# A nanobody interface on a putative pre-16S rRNA nuclease

The starting nanobody covered a mixed surface on a putative pre-16S rRNA nuclease from the Parcubacteria group: a loop running into a strand, and an adjacent helical face with both nonpolar and charged side chains. All structures and outcomes here are computed predictions, and none is a laboratory measurement.

Target sequence: MVEVDILGMRYLGVDYGTRRMGIAVSDDGGRIAFPKGVVSAHTDLARLREILRIIKRERIGTVILGIPLDTAGRERDTARRVRAFRVALEKQISIPIVFENEILTTRLAESDSHSRTKIDAAAAAIILQSYLDTRARSAE

Starting nanobody: DVQLQESGGGLVQAGGSLRLSCAASGSISFIYLSGWWRQAPGKEREFVARIFLKRNTYLADSVKGRFTISIDSAENTLALQMNRLKPEDTAVYYCFAIDSGQYWGQGTQVTVSS

This is the structural model for those sequences.
Amino acid sequence: MVEVDILGMRYLGVDYGTRRMGIAVSDDGGRIAFPKGVVSAHTDLARLREILRIIKRERIGTVILGIPLDTAGRERDTARRVRAFRVALEKQISIPIVFENEILTTRLAESDSHSRTKIDAAAAAIILQSYLDTRARSAE
Amino acid sequence: DVQLQESGGGLVQAGGSLRLSCAASGSISFIYLSGWWRQAPGKEREFVARIFLKRNTYLADSVKGRFTISIDSAENTLALQMNRLKPEDTAVYYCFAIDSGQYWGQGTQVTVSS
């Protein structure tokens, strides 16, 4: 069994959705994104409260929020909701919130998967890992 | 039932090489995110290497230049080539894979004698 040692600040990946949000959390060194689960909530306030609880519990220092880059009509509405969620979250926390491109997670969602919950959590992990990978390359 | 299984561990003298392999059962894929951690006796787990989307690799500073991570898609295996091994590389090595779920191996012992 392998467990990530939690020392110092960690990264939170969020795949936003109005019914379900996929959740991923990094190891303490910010090298591996681990799927953690799904937040199921019906209101923006409930979704916000759950994210705040996770931030405290997991000792999160940075939030990575997936956002679609595609400008098709339905994706534009999704991007607006994500941006509104970021604004609401910013009012409640002092840690950075960073957007990350969701294009890779679209391809994951189209793969052969049997669990919607696992797909959502895996998508959040892929969003977070994409950010961590880019960050690691910049630090070289 | 084991979903990921490591092989290729063993005893080797310092300066030697080993190749670890991780085989997946069922539909588990190494393509999206996979890698290796290790744990020496009495120590915390240590990140070793990961590969993202089959090509974006990242290795811990302690193994950079000595270890190489790769995926063999035809065999559906993840590999860790370990060269110029040192006694401090002695540990149990665990593979992991993340696709539609999160999967971990049982671990394989690597012992490097001086």

Numbering is sequential along each chain, not by an antibody scheme. The binder's framework lay against the target's R31, I32 and F34, and CDR3 reached F34 and P35. CDR1 met target L108, I126 and Q129, while CDR2 extended to D133 and R137. Each variant was compared with the parent sequence, the top-ranked design at that point.

## 1. L33F, R50A, F96L, D99V

This variant ranked far worse, with no reliable placement on the target. In the parent sequence, binder R50 formed a salt bridge with target D133 and a hydrogen bond to the R31 backbone. Alanine can make neither, a plausible cost, though the other replacements may have contributed.

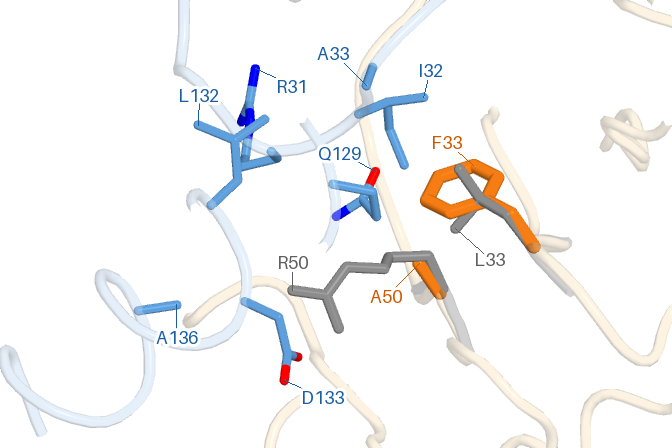
L33F and R50A overlaid on the parent pose near target R31, Q129 and D133, with old side chains gray, new ones orange and target residues blue. Each close-up shows one of several predicted models, with close polar atoms joined by dashes; the description keeps to bonds found in a majority of the models.

## 2. Y32A, F52S, Y58F

These replacements also ranked far worse, leaving the pose uncertain. Binder Y32 had covered target L108 and I126, and F52 had spanned L104, I126, Q129, S130 and D133. Shrinking both rings probably removed much of the packing against the helical face.

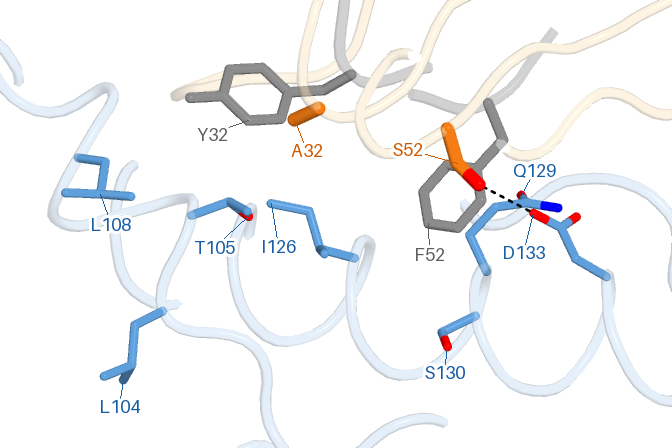
F52S and Y32A beside target L104, L108, I126 and Q129.

## 3. L53I, N56A, D99Y

The result ranked far worse, and no dependable complex emerged. Alanine could not keep binder N56's hydrogen bonds to target D133 and R137. Tyrosine also added bulk where D99 had only grazed target L108 and A122. Either could have mattered.

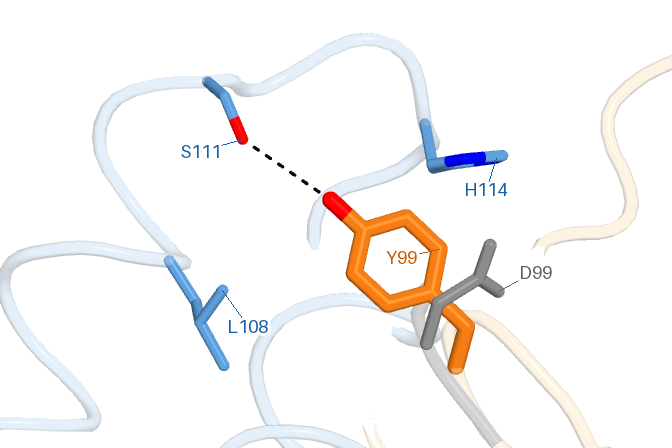
D99Y near target L108, S111 and H114.

## 4. S29N, D99S, S100A

This combination ranked better and became the parent sequence. Binder position 29, previously without a steady partner, now hydrogen-bonded to the backbone of target S111. A100 settled against target H114, while S99 stayed marginal; losing a charge near nonpolar L108 and A122 may have helped.

Binder Y32 gained a hydrogen bond to the target's A33 backbone but left L108. With other contacts shifting too, no single replacement could take the credit.

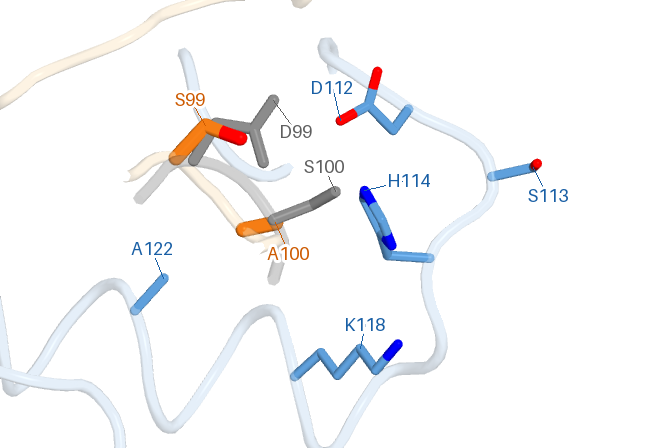
S100A and D99S near target D112, H114, K118 and A122.

## 5. N29D, F30S, Y32F, A100W

The variant ranked better, and all four replacements were carried forward. Binder W100 extended alanine's small contact with target H114 across L108, S111, K118, I119 and A122, and hydrogen-bonded to H114.

That broad coverage may have offset the losses. Binder positions 29 and 30 released target S111, and Q102 left P35. F32 stayed against target A125 and I126 but, lacking a hydroxyl, no longer bonded to A33.

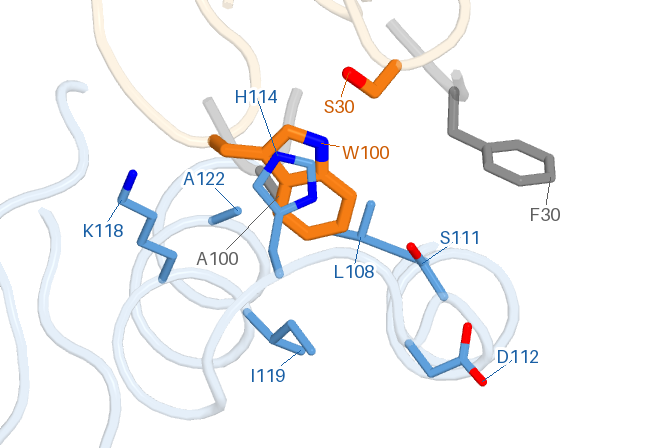
A100W and F30S with target L108, S111, H114, K118 and I119.

## 6. F32Q, L33W, F52D

Together these ranked far worse and gave no trustworthy pose. Glutamine put a polar group where binder F32 had met nonpolar target A125 and I126. Aspartate replaced the F52 ring beside target D133, inviting charge repulsion, while tryptophan may have crowded the site L33 held against target I32 and Q129.

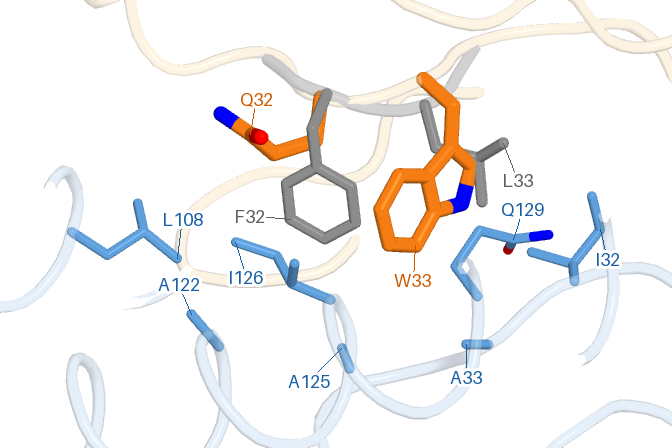
L33W and F32Q near target I32, A125, I126 and Q129.

## 7. R50D, I98Y, W100T, G101W

This set ranked far worse, its docking unresolved. R50D turned the binder's salt-bridge partner for target D133 into a like charge, and threonine could hardly cover the patch W100 had occupied. Both were plausible liabilities, inseparable from the added bulk at 98 and 101.

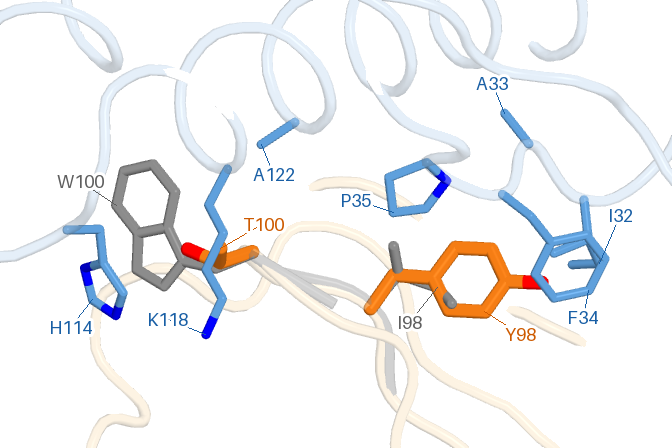
W100T and I98Y overlaid on the parent pose near target F34, P35, H114 and K118.

## 8. L33Q, F96Y, S99T

The variant ranked far worse, although it still had a defined pose. Binder Q33 kept leucine's contacts and added a hydrogen bond to target Q129, and T99 remained peripheral. However, Y96 scarcely reached target I32, and binder F52 and N56 both lost D133. The new hydrogen bond apparently could not make up for the loosening elsewhere.

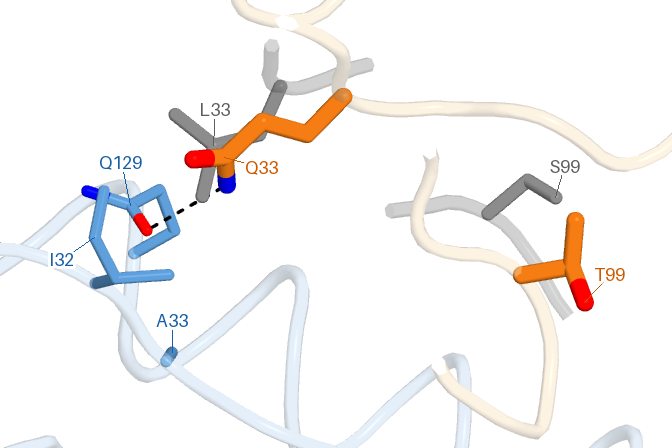
L33Q and S99T with target I32, A33 and Q129.

## 9. R50L, Y58Q, S99L

These three ranked far worse. Binder L50 lost the salt bridge to target D133 and only brushed I32, which binder L33 also released. Q58 kept target A136 but lost R31, and L99 added no firm contact. A new salt bridge between binder K64 and target E140 did not rescue the design, suggesting that the central contacts mattered more.

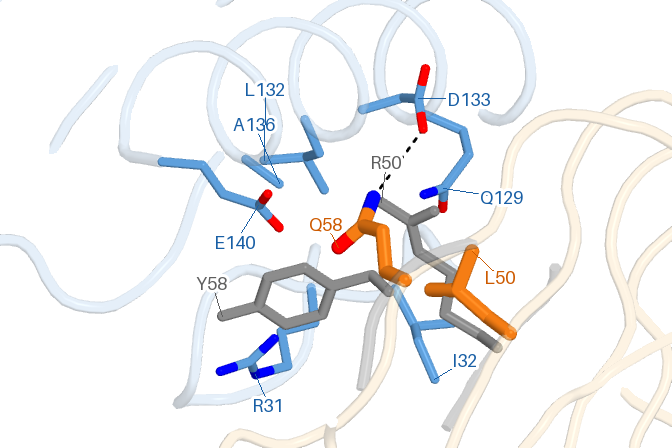
R50L and Y58Q near target R31, I32, D133, A136 and E140.

## 10. S30F, I98F, W100A

This variant ranked better and became the new parent sequence. The restored binder F30 lay against target R107 and L108, where serine had no steady contact. F98 met the same target F34 and P35 as isoleucine had, now with an aromatic ring. Binder Q102 left F34 and regained its hydrogen bond to the P35 backbone.

A100 kept only target H114, so tryptophan's broad coverage was dispensable in this setting. The two phenylalanines may have compensated, though neither was tested alone.

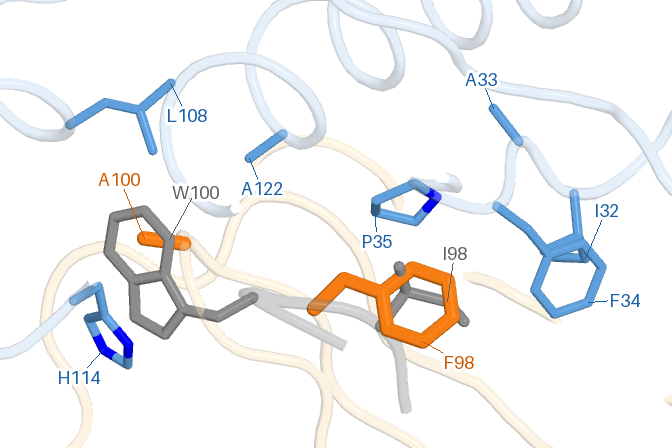
W100A and I98F beside target F34, P35, L108 and H114.

## 11. F32W, N56I, G101Y

The trio ranked far worse, without a credible binding pose. Tryptophan may have been too large for binder F32's site against target A122, A125 and I126. Isoleucine could not reproduce N56's hydrogen bonds to target D133 and R137, and tyrosine probably restricted CDR3 more than glycine had.

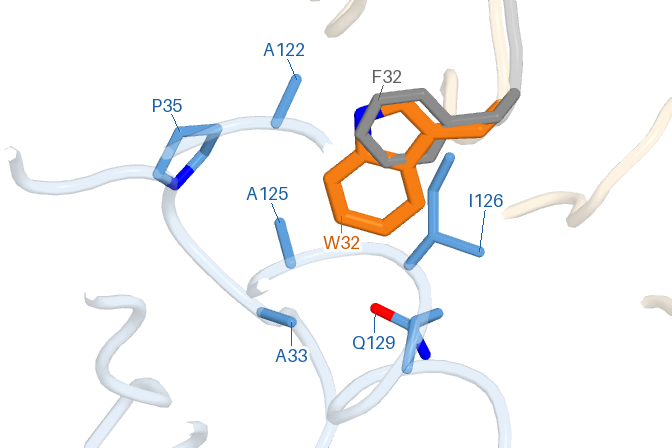
F32W overlaid on the parent pose near target A122, A125 and I126.

## 12. F30L, R50W, Q102Y

This design ranked far worse and could not be placed with confidence. Tryptophan removed the binder's positive charge opposite target D133. The other replacements altered F30's contact with target R107 and L108 and removed the Q102 amide beside P35, so the cause remained ambiguous.

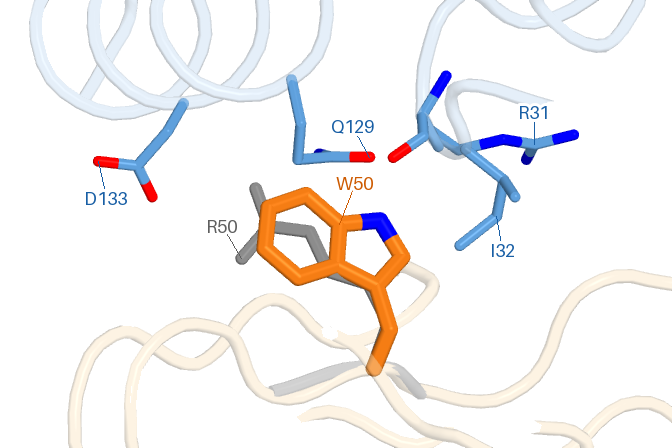
R50W overlaid on the parent pose near target R31, I32, Q129 and D133.

## 13. F52S, S99I, A100T, Q102I

The four replacements ranked far worse, and the pose was again uncertain. Serine could not match binder F52's coverage of target Q129, S130 and D133. The three new β-branched residues might also have distorted CDR3 where it approached target H114 and P35.

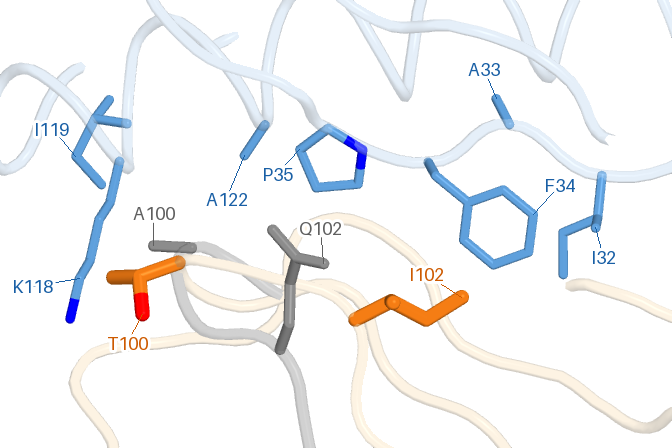
A100T and Q102I near target F34, P35, K118 and A122.

## 14. F32L, L33G, R50K

This variant ranked far worse, with no convincing complex. Lysine preserved the charge at binder position 50, but not arginine's shape or hydrogen-bonding geometry toward target D133. The smaller residues at 32 and 33 probably also thinned the packing on target I126 and Q129, so lysine itself was not fairly tested.

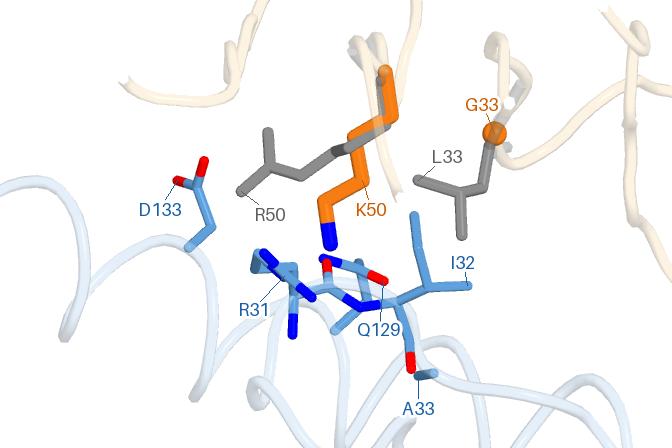
R50K and L33G overlaid on the parent pose near target I32, Q129 and D133.

## 15. F30Y, R50F, F52H

These replacements ranked far worse and left the placement in doubt. Binder F50 could not form the salt bridge to target D133, and histidine offered a smaller, more polar ring against Q129 and S130. Any effect of the added hydroxyl at position 30 could not be separated.

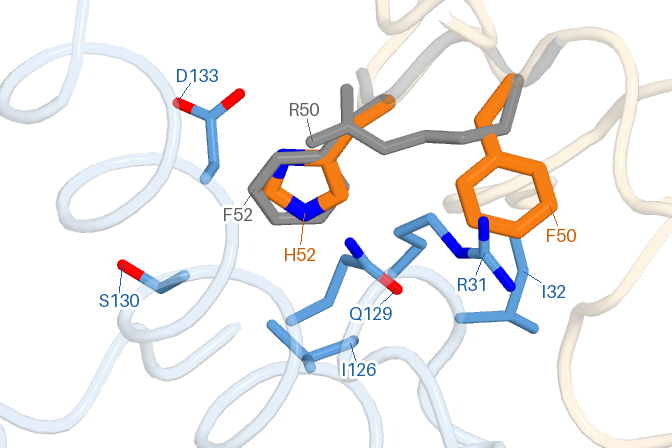
F52H and R50F overlaid on the parent pose near target I32, Q129, S130 and D133.

## The final design and what this target favors

Variant 10 was the best overall. It ranked far better than the start, with a confidently predicted interface, and differed by S29D, Y32F, I98F, D99S and S100A.

Final nanobody: DVQLQESGGGLVQAGGSLRLSCAASGSIDFIFLSGWWRQAPGKEREFVARIFLKRNTYLADSVKGRFTISIDSAENTLALQMNRLKPEDTAVYYCFAFSAGQYWGQGTQVTVSS

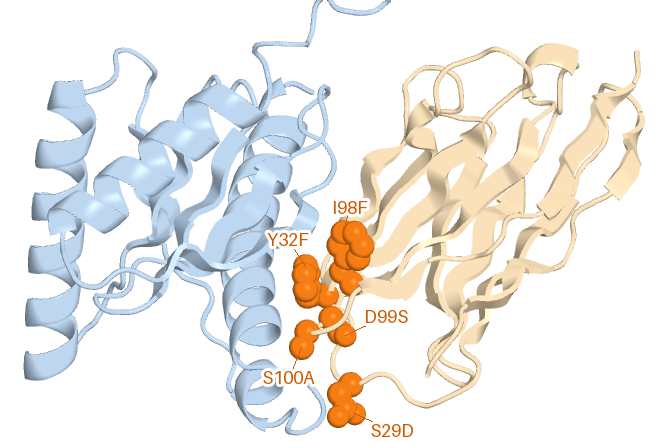
The whole final complex, with the target pale blue, the binder pale orange and side chains that differ from the start as orange spheres.

The predictions favor nonpolar coverage of the target's loop and strand. Binder L33, W37, F47 and F96 surrounded target I32, while F98 and W104 covered F34. On the helical face, they favor phenylalanines: binder F30 against target R107 and L108, F32 against A122, A125 and I126, and F52 against Q129, S130 and D133.

The favored polar partners are binder R50 for target D133, N56 for D133 and R137, Q102 for the P35 backbone, and Y103 for H114. Position 99 appeared to suit a small polar residue, whereas 100 accommodated alanine or tryptophan in different settings.

The predictions argue against shrinking the ring at 32 or 52, placing acidic residues opposite target D133, or adding bulk at 99 or 101. Every variant that replaced L33, R50, F52 or N56 ranked far worse. Because replacements always came in groups, these are tendencies rather than isolated effects, but they favor keeping those four residues intact.